# Shaping a nanobody against an Algoriphagus SRPBCC protein

The target, an SRPBCC family protein from Algoriphagus: MEKTIVTVTLPIPMDKAWEVIGAVGGVDTWSPIIKSCRIESTREGGLKRYCSAEQGELIEKILLLDHQNHVLSYAITEQPILPVSSLVSTIEVSGDDFQAVIKTTSTFEVNDGANPVEIKSMIEQIYTGSYAGIAALVTQAA

The starting binder, a 114-residue nanobody: QVQLVESGGGLVQAEGSLRLSCLVSGDTFGSFALGWYRQAPGKQREFVARIWSKGPTLYADSVRGRFTISKDNSKKTLYLQMGSLQPEDTAVYYCRLVTKPGYWGQGTQVTVSS

Folding the sequences together gives this model.
């Protein structure tokens, strides 16, 4: 079991960052590697997120959506980007009126032959690059 | 502003090789991922390869083992070394700064004759 923690600070209000992340959908409006994104409700009242990436389809099961504490957690059950399995990511948004702090904790198993150091670097760069897109989206709307 | 300019396309025989270059203007070269894409006539543009700023690379299955993405930070240039070329590799090749919004080059034509 591998773990990464990626912390990104954006020069935008925390509540604006949470408006984007906590919407769950719309990932294609801020992530540079997602072409489209949709949400489906499950029979049990849960949510799934389907994203079309450049490399193929991602399917994500929403594990927690906590608007009070600004936490979104999801399991990526199918993804073509990284040589990993059992990928779970938890996003926590904090900060103030001037900056948002986005902490993303990911846990995963590394596929045989893959290099954990390279994978952690890819995860860091994926989230850092994606959250830069949130800042761009919020700034354009202002 | 960011500008990307591709070069190195041309006509090549099957099984041949070609090296594409993409010059990236401005200070963004080392900060973001860079990628190559291609569009064949009548088809949608498709992903070919990506290199993250810190080195990891990713390839489409159709080109893995035949193409190599690389970069030279001092020249602010992205490369695609294409080997074992086949007619189905014929396309306009584009480079991209992998951001949202994205920035694209104008494209360079690669034609592989049988």
């Amino acid at each position: 079991m591998e773990k990464t923690i990626v912390t990104v600070t954006l020069p935008i209000p925390m509540d604006k960052a949470w408006e984007v992340i906590g919407a769950v959908g719309g990932v294609d409006t801020w992530s540079p590697i997602i072409k489209s994104c949709r949400i489906e409700s499950t029979r049990e009242g849960g949510l799934k997120r389907y994203c079309s990436a450049e490399q193929g389809e991602l399917i994500e099961k929403i594990l927690l959506l906590d608007h009070q504490n600004h936490v979104l957690s999801y399991a990526i059950t199918e993804q073509p980007i990284l040589p990993v399995s059992s990928l779970v990511s938890t996003i926590e948004v904090s900060g103030d009126d001037f900056q948002a702090v986005i902490k993303t904790t990911s846990t995963f198993e590394v596929n045989d032959g893959a290099n954990p150091v390279e994978i952690k670097s890819m995860i860091e760069q994926i989230y850092t690059g994606s959250y830069a897109g949130i800042a761009a989206l919020v700034t354009q709307a202002a | 502003q960011v500008q990307l300019v591709e070069s190195g396309g041309g006509l090549v025989q099957a099984e041949g090789s070609l090296r594409l270059s993409c010059l990236v203007s401005g200070d963004t070269f080392g900060s973001f991922a860079l990628g190559w894409y291609r569009q064949a006539p009548g088809k949608q543009r498709e992903f070919v390869a990506r290199i993250w700023s810190k080195g990891p690379t990713l390839y489409a299955d159709s080109v893995r083992g035949r193409f190599t993405i690389s970069k030279d930070n001092s020249k602010k240039t992205l490369y695609l070394q294409m080997g074992s070329l086949q007619p189905e590799d014929t396309a306009v090749y584009y480079c991209r700064l992998v951001t949202k919004p994205g920035y694209w080059g104008q494209g360079t034509q690669v034609t592989v004759s049988s």

The site combines a helical stretch of the target (E118, S121, M122, Q125, I126), the segment from D28 to I33, and loops carrying E54, Q55 and L82. At the outset, the binder's CDR2 lies against the helix and its CDR3 against the D28 segment. Binder Y37, F47, R50 and R96 gather around target E54.

All structures and binding effects here are computed, not measured. Numbering is sequential along each chain, with no antibody scheme. Changes are always in the binder, and each variant is built on and compared with the reference, the best design so far.

## The tips of CDR2 and CDR3

Is K54H+T57R, in CDR2, bad news for binding?

Result: Yes, predicted binding is far worse. In the reference, binder K54 rests against target Q125 and hydrogen-bonds to it through the backbone, while T57 only grazes target M122. The variant has no reliable pose, so its contacts cannot tell us which change matters.

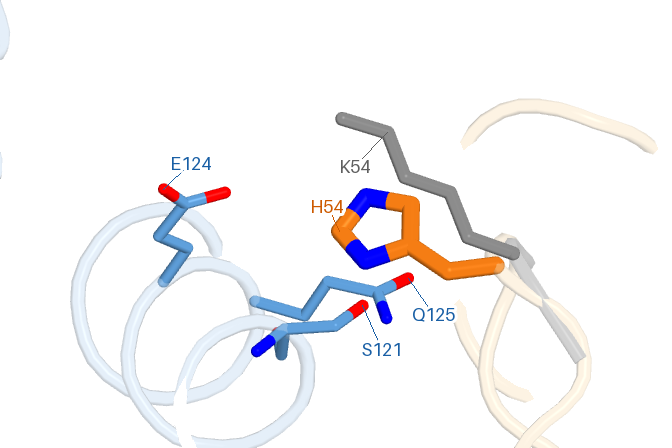
K54H near target S121, E124 and Q125, overlaid on the reference pose, with the old side chain gray, the new one orange and target residues blue. In every panel, a dashed line is a polar contact in that particular model; the text follows the consensus of the predictions, so the two can differ.

If K100R+P101H were made in CDR3, would binding suffer?

Result: Yes, the prediction falls sharply. Binder K100 lies along target T29 to P32 and hydrogen-bonds to the backbone of target D28, whereas P101 hardly reaches target Q140. No convincing pose emerges. Arginine keeps the charge, but its broad tip may fit poorly, or the loop may need its rigid proline.

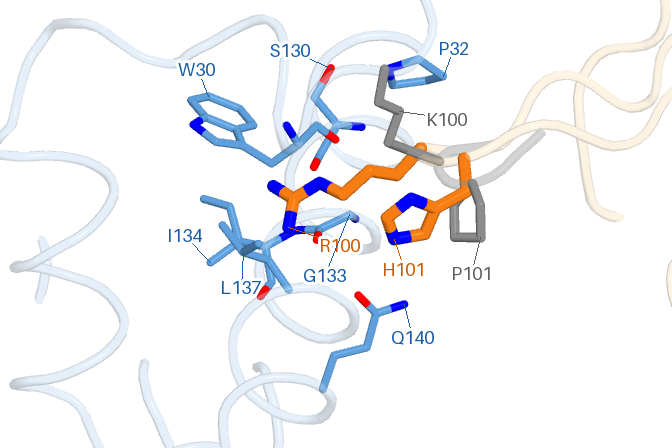
K100R+P101H near target W30, P32 and Q140, overlaid on the reference pose.

## CDR2 and its neighbors along the helix

Does W52F+S53G make the binder bind better?

Result: Yes, predicted binding goes up, and this becomes the reference. Binder F52 covers target M122, Q125 and I126, as tryptophan did. G53 gives up serine's side-chain hydrogen bond to target Q125 but keeps the backbone one.

Binder L58 now packs against target L82 and M122, and binder S31 adds a backbone bond to target Q125. The smaller residues may let the loop settle closer, though neither can take the credit alone.

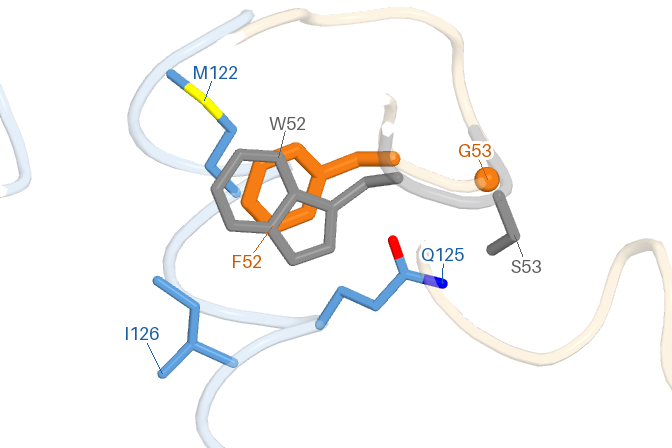
W52F+S53G beside target M122, Q125 and I126.

A33T+Y59L, spanning CDR1 and CDR2: gain, loss or wash?

Result: A predicted gain, and both changes are carried forward. Binder A33 and Y59 only brush target Q125 and Q55, respectively, and neither replacement makes a lasting contact. Binder R50 gains a hydrogen bond to target Q55, and binder K54 picks up packing and a backbone bond with target Q125, while binder S31 loses its bond. The benefit looks indirect, perhaps through loop positioning.

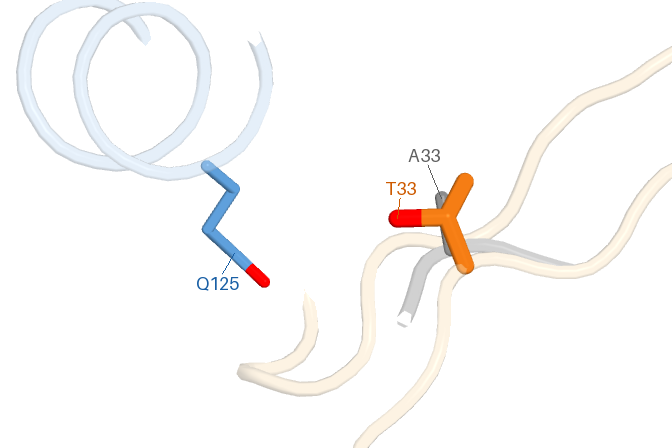
A33T beside target Q125.

Is T33A+P56D worth synthesizing for tighter binding?

Result: Probably not, as predicted binding is about unchanged and the reference stays. Binder position 33 has no steady contact either way. P56 packs on target E118 and M122; aspartate keeps M122, leaves E118 and hydrogen-bonds to target S121 and Q125. The new bonds may just offset the lost packing and the cost of taking a charge out of water.

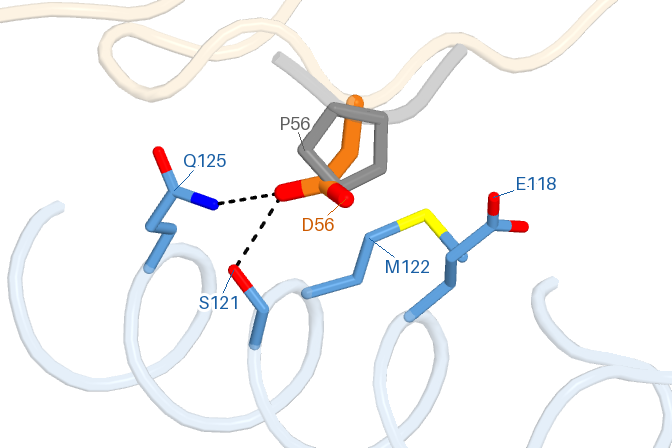
P56D among target E118, S121, M122 and Q125.

Does F52W+P56Y spell trouble for binding?

Result: Yes, the variant is predicted to bind far worse, in a different pose. Binder position 52 leaves the helix for target I33, E54 and Q55. Y56 trades target E118 and M122 for P32, I33, G129 and a bond to the Q125 backbone. Tryptophan sits on the helix in the starting design, so the bulky tyrosine, or the pairing, is the likelier cause.

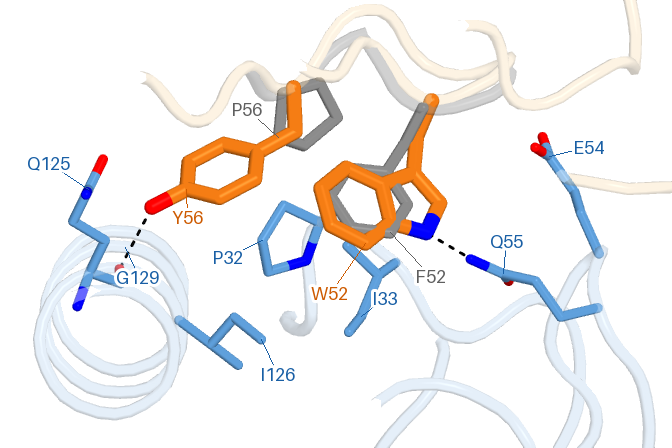
F52W+P56Y near target P32, I33, E54 and Q125, with the old binder laid onto the new pose.

Would binding suffer with L58I+L59Y?

Result: Yes, it is expected to weaken. Binder L58 spans target L82 and M122, but isoleucine, which branches nearer the backbone, reaches only M122. That lost hydrophobic contact is a plausible cause. Y59 makes no steady contact, yet it undoes part of an earlier gain and may contribute too.

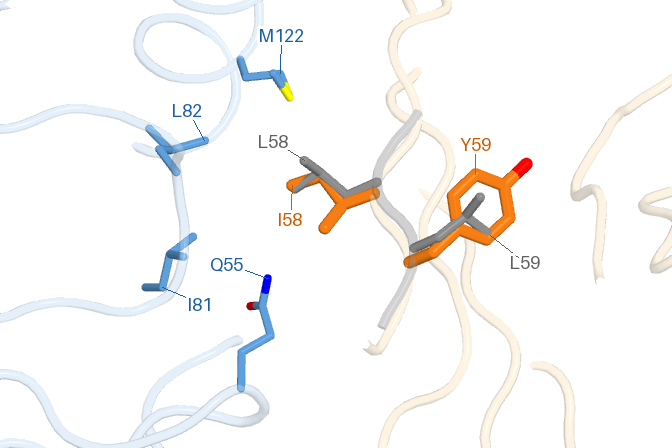
L58I+L59Y near target Q55, I81, L82 and M122.

Does F52L+P56L improve binding?

Result: No, modelled binding is much weaker and the pose shifts. Binder L52 touches only target I33, abandoning M122, Q125 and I126. L56 moves from target E118 and M122 to P32, I33 and I126. Both residues are hydrophobic, which suggests that this surface also demands a particular shape.

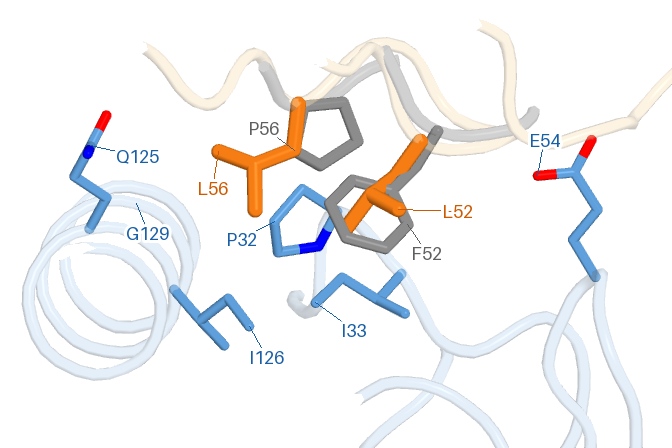
F52L+P56L near target P32, I33 and I126, with the old binder laid onto the new pose.

Gain, loss or wash for F52W+G53S+L59Y?

Result: A large predicted loss. These reversions restore the starting CDR2. Binder W52 covers the same three helix residues, S53 regains its side-chain bond to target Q125, and Y59 has no steady contact. However, binder F47 loses its packing on target E54, R50 its bond to target Q55, and P56 its packing on target E118. A local hydrogen bond seems not to repay a looser fit elsewhere.

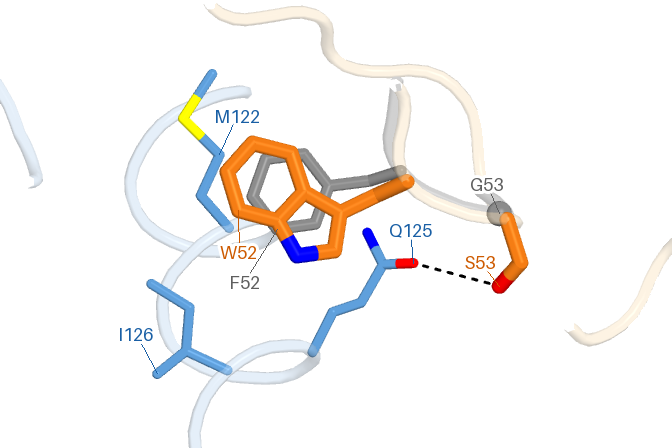
F52W+G53S beside target M122, Q125 and I126.

For tighter binding, is P56V+L58R worth making?

Result: No, it is predicted to bind far worse. Binder P56 and L58 both lean on target M122, and also on target E118 and L82, respectively. The variant finds no trustworthy pose. Arginine would bring a charge into a greasy patch, and valine would remove proline's backbone constraint; either could be responsible.

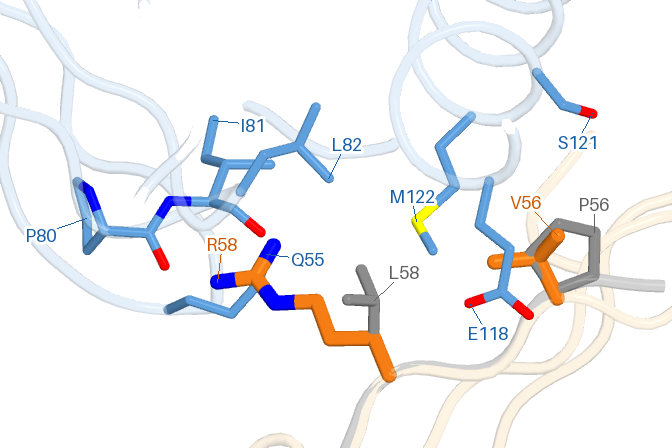
P56V+L58R near target L82, E118 and M122, overlaid on the reference pose.

## Across the helix and the P32 and E54 loops

Is L58G+T99P bad news for binding?

Result: Yes, computed binding drops steeply, with no dependable pose. Glycine removes the binder side chain that bridges target L82 and M122. Binder T99 only skims target P32, but proline there could distort CDR3 right beside K100.

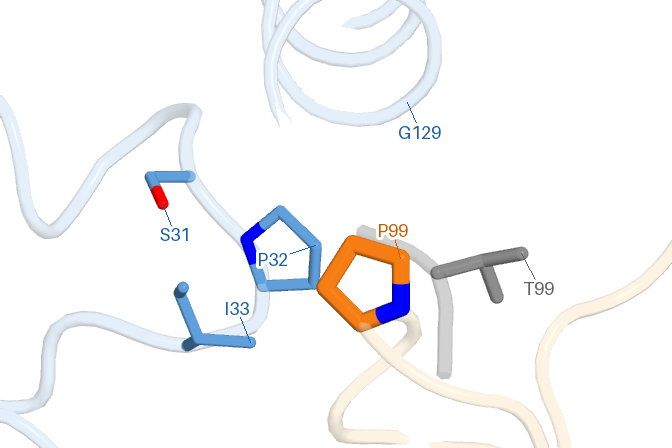
T99P near target S31, P32 and I33, overlaid on the reference pose.

If G53E+T57S were made, would binding suffer?

Result: Yes, heavily, according to the prediction. Binder G53 offers target Q125 a backbone hydrogen bond, and T57 scarcely meets target M122. The variant cannot be placed with confidence, and those modest contacts do not explain so large a loss.

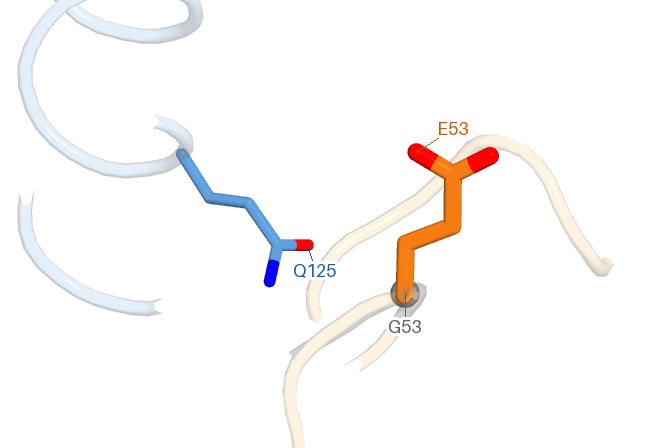
G53E beside target Q125, overlaid on the reference pose.

Does F52L+R96V give a better binder?

Result: No, predicted binding is far worse, and no credible pose is found. The variant removes two anchors at once. One is the binder's ring against target M122, Q125 and I126. The other is binder R96, whose salt bridge to target E54 and hydrogen bond to the target P32 backbone are both beyond a valine side chain.

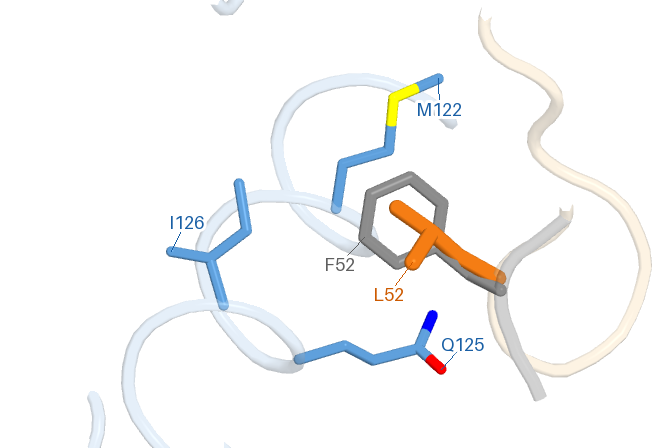
F52L near target M122, Q125 and I126, overlaid on the reference pose.

T33A+G53E+P56D: gain, loss or wash?

Result: A predicted gain, and all three changes enter the reference. Binder E53 keeps the backbone bond to target Q125 and adds packing against it. D56 again gives up target E118, keeps M122 and bonds to S121 and Q125. Binder A33 has no steady contact, and R50 loses its bond to target Q55.

Since T33A+P56D alone is neutral, G53E appears to supply the gain in this setting. Its earlier poor showing may reflect T57S, or a need for these partner changes.

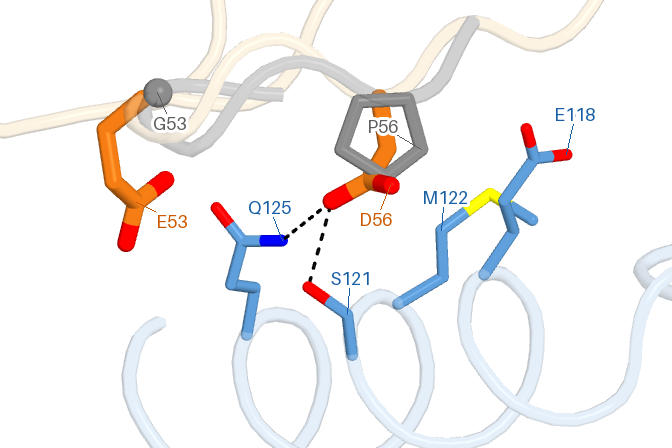
G53E+P56D among target E118, S121, M122 and Q125.

Is K54H+T57Y worth synthesizing for a tighter hold?

Result: No, it is expected to bind far worse. Binder H54 keeps lysine's packing and backbone bond with target Q125, and Y57, like threonine, only grazes target M122. Binder R50 even regains its bond to target Q55. The contacts do not account for the loss, although both variants containing K54H fare badly.

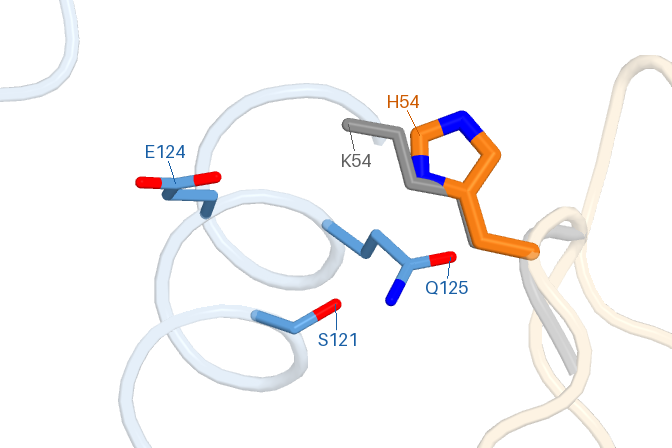
K54H near target S121, E124 and Q125.

Does R50E+E53R+L58P bode ill for binding?

Result: Yes, the prediction is far worse and gives no reliable pose. R50E turns a salt bridge with target E54 into a likely repulsion. E53R reverses the charge on a residue that packs against target Q125. L58P replaces the leucine spanning target L82 and M122, and may kink the backbone. Their effects cannot be separated.

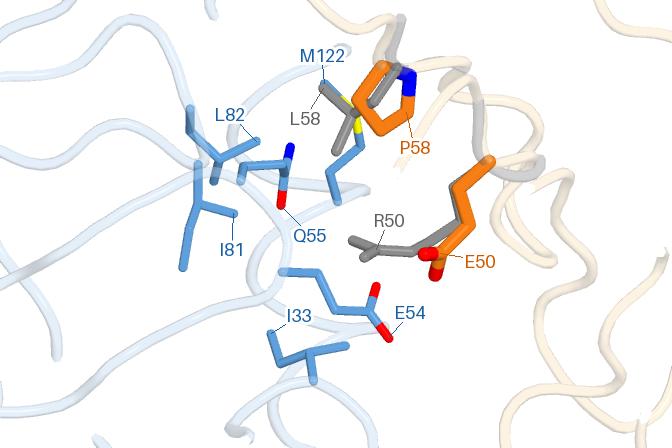
R50E+L58P near target E54, L82 and M122, overlaid on the reference pose.

Would L58I+T99H cost any binding?

Result: Yes, a great deal in the model. Binder I58 once more keeps target M122 but misses L82. H99 touches target P32 as faintly as threonine does, while neighboring K100 loses its packing on target S31. Two parts of the interface appear to loosen together.

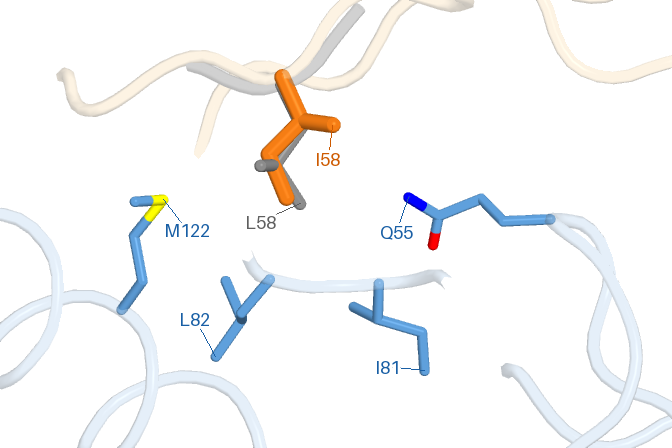
L58I near target Q55, I81, L82 and M122.

Does T57M+R96K strengthen binding?

Result: No, predicted binding goes down. Binder M57 remains at the fringe of target M122. K96 preserves the salt bridge to target E54 but loses the bond to the target P32 backbone, and new bonds from binder K100 to the backbone of target S31 and I34 do not make up the difference. Arginine's forked tip may be better at serving two partners, though T57M could share the blame.

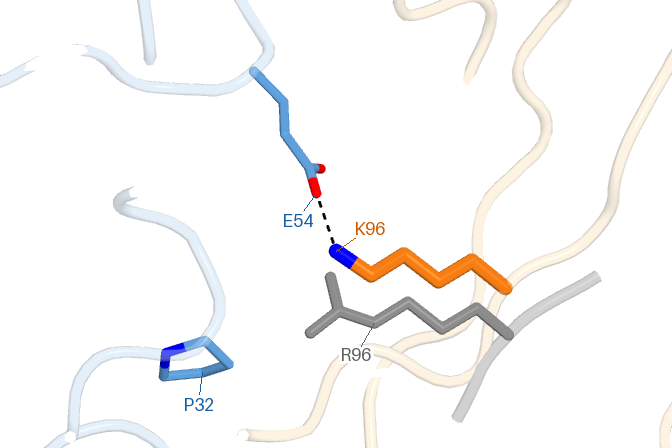
R96K beside target P32 and E54.

## The whole interface

The best design is the one produced by T33A+G53E+P56D. It differs from the start by W52F+S53E+P56D+Y59L, and is predicted to bind far better, with a confidently modelled interface.

Its sequence: QVQLVESGGGLVQAEGSLRLSCLVSGDTFGSFALGWYRQAPGKQREFVARIFEKGDTLLADSVRGRFTISKDNSKKTLYLQMGSLQPEDTAVYYCRLVTKPGYWGQGTQVTVSS

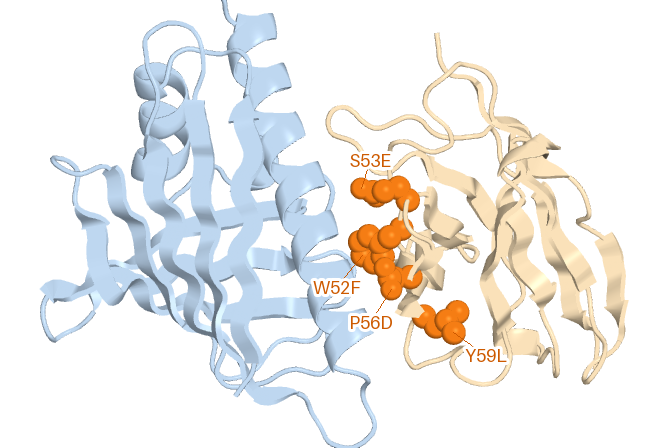
The final complex, with the target pale blue, the binder pale orange and side chains that differ from the start as orange spheres.

What does this target want from a binder?

Along the helix, the predictions favor phenylalanine at binder position 52, covering target M122, Q125 and I126, and leucine at 58, bridging target L82 and M122. Target Q125 is a hub, taking backbone hydrogen bonds from binder E53 and K54 and a further bond from D56. Position 56 accepts proline or aspartate, and aspartate with glutamate at 53 does best. Leucine at 59 accompanies the better designs without steady contact of its own.

Around target E54, the predictions favor keeping the binder's arginines at 50 and 96 and its framework aromatics, Y37 and F47. In CDR3, binder V98 packs on target P32, and K100 runs along target D28 to P32.

The predictions argue against leucine at 52, larger hydrophobic residues at 56, histidine at 54, and replacing R50, L58, R96 or K100, even with close relatives. Binder T57, T99 and P101 hardly touch the target, yet every variant altering them loses ground. Because the changes come in groups, these cautions are inferences from combinations rather than verdicts on single residues.